The target is a DUF4157 domain-containing protein from Gammaproteobacteria.

Target sequence: MLEQIENWIDSTNLKYSSQKVSCDKFSNEFDGFYPTEFLKNAYYVVVDQIPKPDFVGLREMGLGDFVDMDAAGITYKNTYYILPHVATNLRVHFHELVHVAQ

Starting binder sequence: QRLFSFSILRELFEIMLSGFSPNPESLEDQLDSLEALADSFLAFLDSLKEEGYFTEEEYREIVSEFEEIYEEEKDEYIEAFARR

All structures and binding outcomes here are predicted rather than measured.

## Design 1: Position 19

With G19A applied, predicted binding improves. The new methyl group rests against target Met69, which the loop glycine only grazed, and may also stiffen the loop. Nearby, binder Pro22 gains a backbone hydrogen bond to target His85. This design becomes the parent.

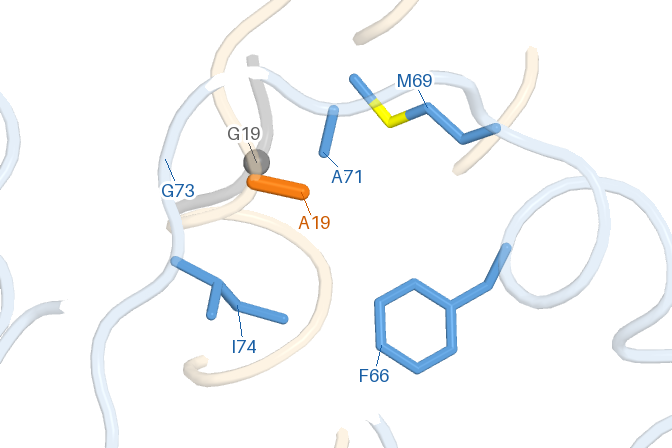
G19A near target Phe66, Met69 and Ile74, with the old side chain gray, the new orange and target residues blue. Here and below, any dashes link polar atoms that lie close in one sampled model; the text counts only contacts that most of the models share.

## Design 2: Positions 17, 19, 22 and 33

Together, L17Q, A19I, P22H and S33I yield a binder expected to grip far less firmly than the parent. They replace Ala19 and Pro22, which lay against target Met69 and Asp70, and two residues with only glancing contacts. The variant cannot be placed reliably on the target, so contacts offer no explanation.

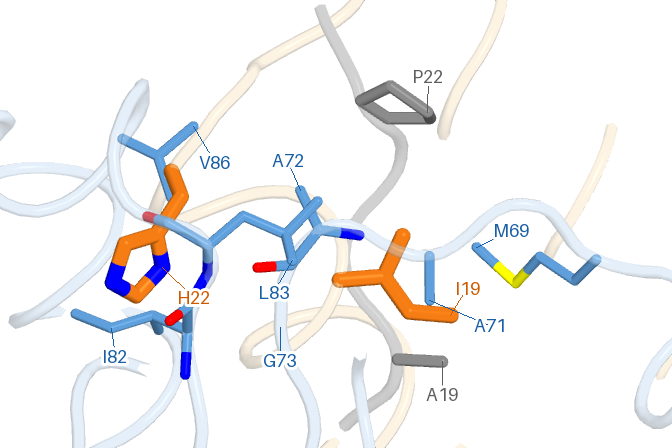
A19I and P22H, overlaid on the parent's pose, near target Met69, Ala72 and Val86.

## Design 3: Position 9

Given L9I, modelled binding drops. Leu9 brushes target Leu2, whereas isoleucine makes no lasting contact. That small loss explains little, though a β-branched residue may also suit the first helix less well.

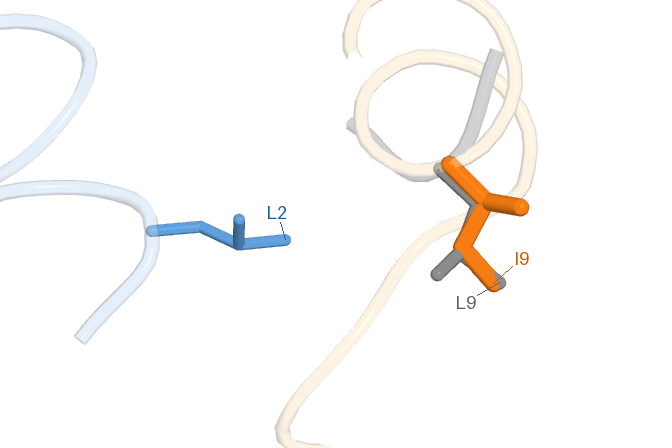
L9I beside target Leu2.

## Design 4: Positions 14, 20 and 33

The form carrying E14Q, F20E and S33W is predicted to outperform the parent. Trp33 spreads over target Met69, Asp70 and Ala71, where serine hardly reached Met69. Glu20 keeps phenylalanine's backbone hydrogen bonds to target Ala72 and Gly73, adding a salt bridge to Arg91 and a hydrogen bond to His95, despite the nearby negative charge of Glu96. Gln14 bonds to target His99 through the backbone instead of the side chain. Credit cannot be divided, and all three carry forward.

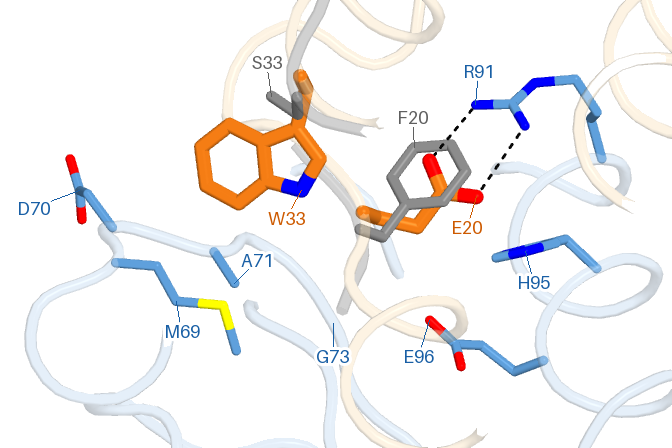
F20E and S33W with target Met69, Asp70, Arg91 and His95.

## Design 5: Position 18

With S18T applied, computed binding is greatly reduced. Both residues hydrogen-bond to the backbone of target Thr75 and sit against Thr75 and His99, so the contacts do not explain the drop. Perhaps the site is too snug for an extra methyl group.

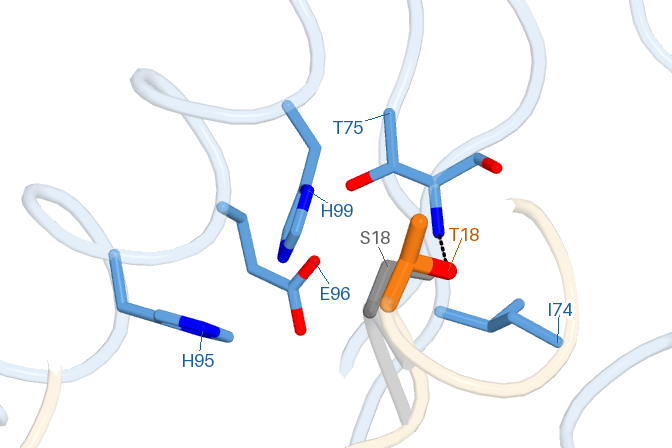
S18T among target Thr75, His95 and His99.

## Design 6: Position 40

S40I yields a binder predicted to hold the target more firmly. Serine's hydrogen bond to the backbone of target Gly62 gives way to isoleucine lying against Asp65 and Phe66, and binder Leu37, a helical turn away, also meets Phe66. Covering this aromatic ring seems worth more than the polar bond. The substitution is kept.

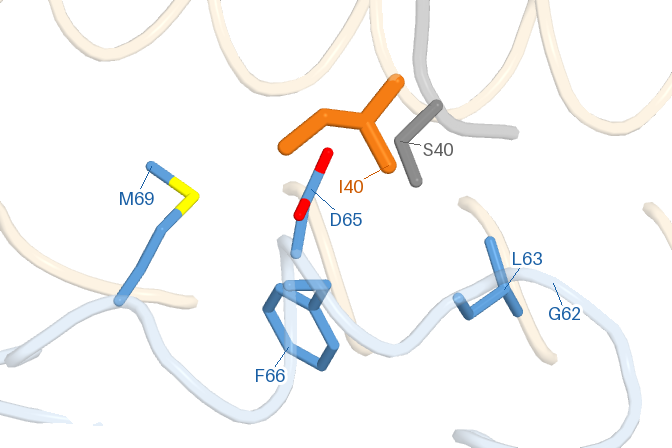
S40I near target Gly62, Asp65 and Phe66.

## Design 7: Positions 12, 15 and 20

Given L12P, I15S and E20Q, predicted binding falls sharply. Pro12 loses leucine's contact with target Ile5 and probably disrupts the first helix. Ser15 bonds to the backbone of target Thr75 but gives up Ile74. Gln20 hydrogen-bonds to target Glu96 while losing the links to Arg91's charge and His95's polar ring atoms. Any of the three could be responsible.

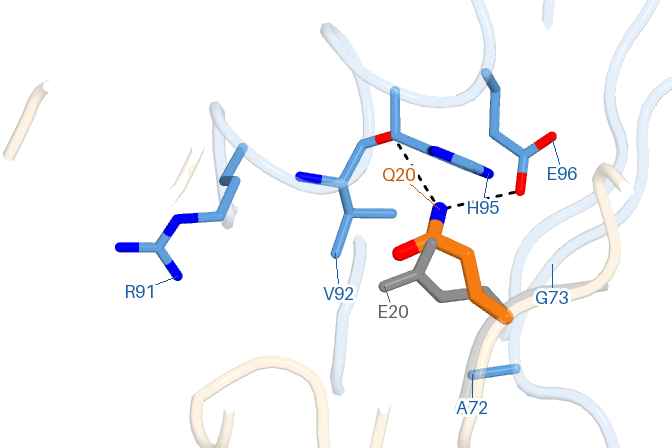
E20Q near target Arg91, His95 and Glu96.

## Design 8: Positions 8, 42, 81 and 84

The I8K, L42Q, F81W and R84Q form performs better than the parent in prediction. Lys8 retains isoleucine's contact with target Leu2 and trades Met1 for a salt bridge to Glu6, plausibly offsetting repulsion between Glu6 and binder Glu11. Trp81 leans on target Arg91 as phenylalanine did, Gln84 newly skims it, and position 42 stays off the interface. The salt bridge is a likely contributor but is not tested alone. All four carry forward.

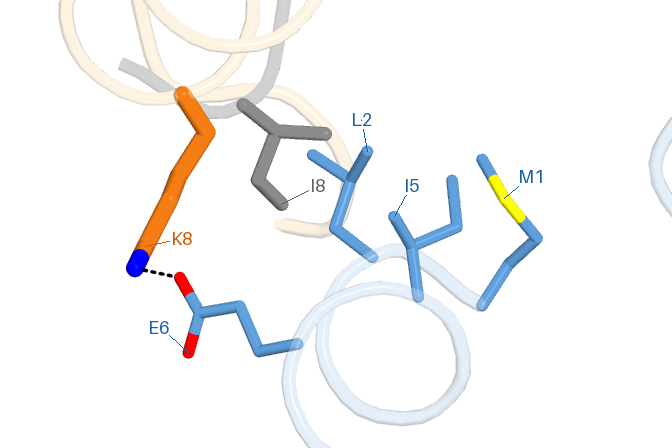
I8K with target Met1, Leu2 and Glu6.

## Design 9: Position 36

With A36K applied, binding is presumably maintained. Lysine reaches further onto target Met69 than alanine does, but its charge finds no partner and the added contact brings no evident benefit. The parent keeps Ala36.

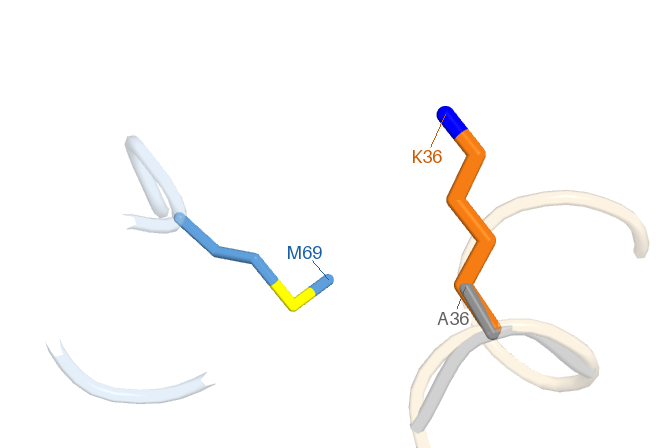
A36K beside target Met69.

## Design 10: Positions 19, 36, 73 and 80

Combining A19L, A36S, E73D and A80H gives a much weaker predicted grip. Leu19 presses on target Phe66 and Ile74, which alanine only skirted, while Ser36 changes little. The shorter Asp73 loses glutamate's hydrogen bonds to target His95 and His99, and His80 meets Phe94 instead of Arg91. Binder Pro24 and Glu25 also lose their backbone hydrogen bond and salt bridge to target Arg91. These polar losses may outweigh the added nonpolar contact.

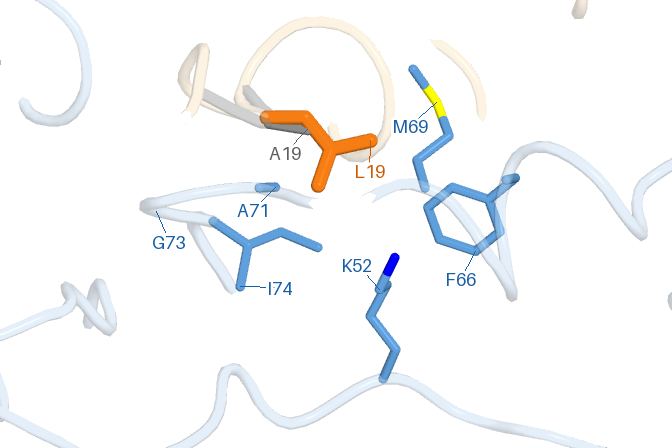
A19L among target Phe66, Met69 and Ile74.

## Design 11: Position 30

Given Q30W, modelled binding drops steeply. Tryptophan lies against target Arg91, which glutamine scarcely reached, but binder Pro24 and Glu25 lose their bonds to that arginine. The bulky ring appears to displace more valuable partners.

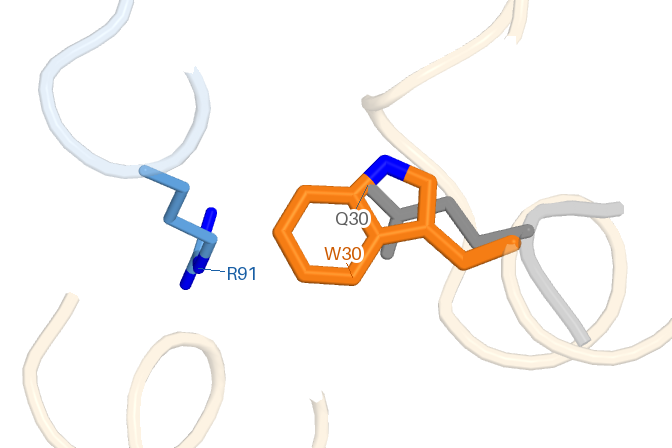
Q30W beside target Arg91.

## Design 12: Positions 3, 17 and 20

The form with L3I, L17I and E20M is expected to perform far worse than the parent. Ile3 loses faint contacts with target Met1 and Leu2, while Ile17 settles closer to His99. Met20 keeps the backbone pairing but cannot replace glutamate's hydrogen bond to target His95, and binder Tyr77 loses its bond there too. Weakening this polar network is one possible cause.

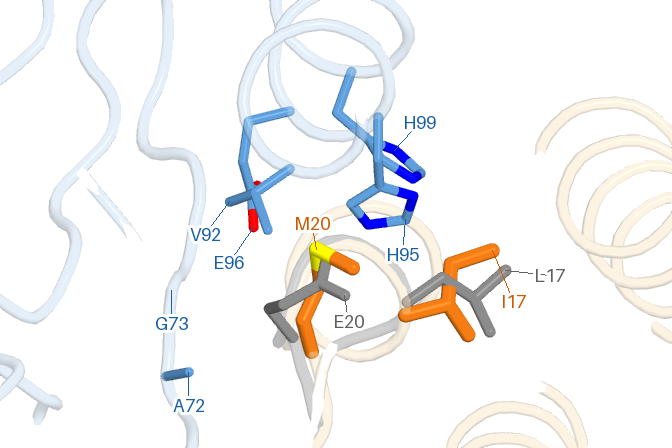
E20M and L17I near target Val92, His95 and His99.

## Design 13: Position 20

With E20I applied, predicted binding is reduced. Isoleucine preserves the backbone bonds to target Ala72 and Gly73 and removes the like charge near Glu96. However, target His95 loses its hydrogen bonds from binder positions 20, 73 and 77, suggesting that glutamate helps organize the site in a way nonpolar contact cannot.

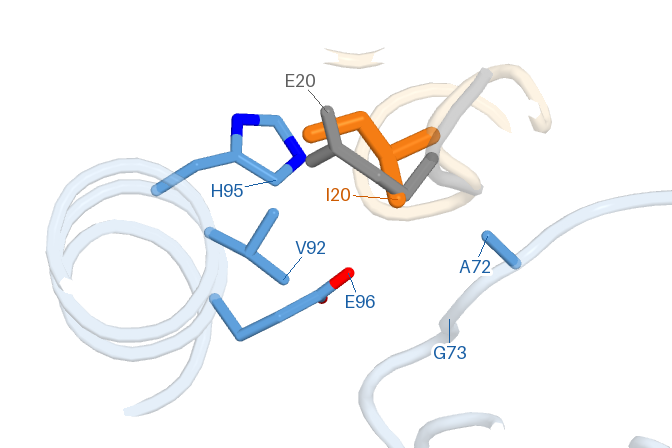
E20I near target Ala72, Gly73, His95 and Glu96.

## Design 14: Positions 22, 23 and 30

P22L, N23K and Q30W yield a binder computed to grip far less firmly. In the parent, Pro22 bonds through its backbone to target His85, Asn23 has no stable contact, and Gln30 grazes Arg91. No trustworthy complex emerges for the variant. Q30W is already very costly alone, so the loop substitutions cannot be judged.

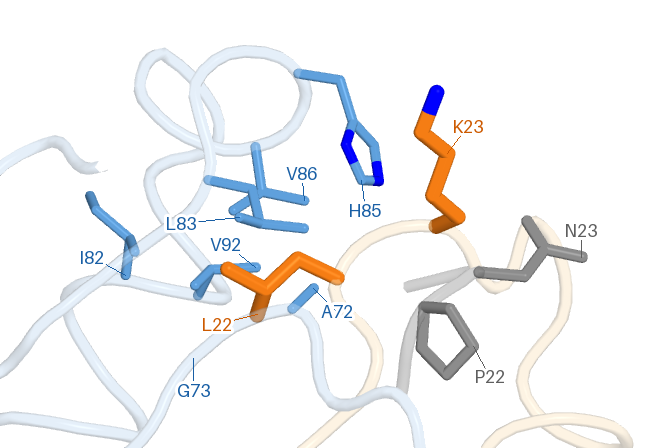
P22L and N23K, overlaid on the parent's pose, near target His85, Val86 and Val92.

## Design 15: Position 37

Given L37Y, expected binding declines. Tyrosine touches target Phe66 and Met69 just as leucine does, but binder Ile40 loses Phe66. The larger ring probably crowds a patch that the two aliphatic residues share well.

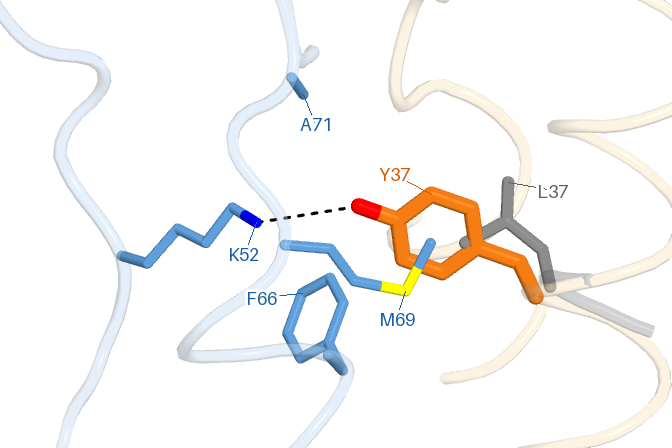
L37Y with target Phe66 and Met69.

## Design 16: Positions 16, 30, 77 and 83

The M16L, Q30N, Y77P and R83L form fares far worse than the parent in prediction. Leu16 keeps target Phe66 but not Leu63, Asn30 no longer reaches Arg91, and Leu83 abandons arginine's contacts with Phe33 and Phe94. Pro77 touches target Val98 in place of tyrosine's bond and contact with His95, and may distort the third helix. The losses cannot be apportioned.

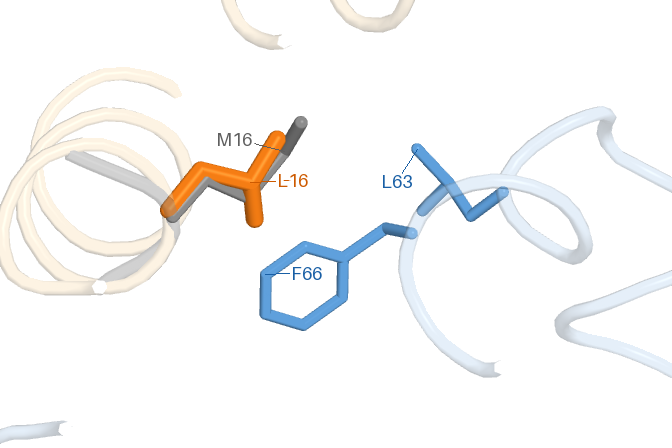
M16L beside target Leu63 and Phe66.

## What the predictions favor

Design 8 is the best overall, with a confidently modelled interface and predicted binding far better than the start. It carries I8K, E14Q, G19A, F20E, S33W, S40I, L42Q, F81W and R84Q.

Final binder sequence: QRLFSFSKLRELFQIMLSAESPNPESLEDQLDWLEALADIFQAFLDSLKEEGYFTEEEYREIVSEFEEIYEEEKDEYIEAWARQ

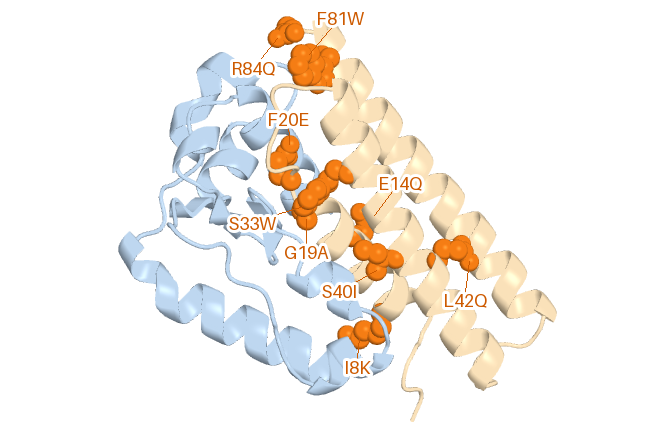
The final complex, with the target pale blue, the binder pale orange and substituted side chains as orange spheres.

The predictions favor nonpolar cover for target Met61, Leu63, Phe66 and Met69, supplied by binder Met16, Trp33, Leu37, Ile40 and Phe44. At target Leu2 and Glu6, the best design uses binder Phe4 and Leu12 for hydrophobic contact and Lys8 for the opposite charge.

Elsewhere they favor well-placed polar groups. Binder Ser18 and the backbone of Glu20 bond to the target backbone at Thr75, Ala72 and Gly73. Target His95 and His99 take hydrogen bonds from binder Gln14, Glu20, Glu73 and Tyr77 between them, while target Arg91 pairs with binder Glu25 and the Pro24 backbone. Alanine is preferred to glycine at binder position 19.

The single substitutions to avoid are threonine at 18 and tryptophan at 30 above all, then isoleucine at 9 or 20 and tyrosine at 37. Helical prolines and larger residues at 19 are suspect, though tested only in combinations. Added contact tends not to pay when it costs the bonds around target Arg91 and His95.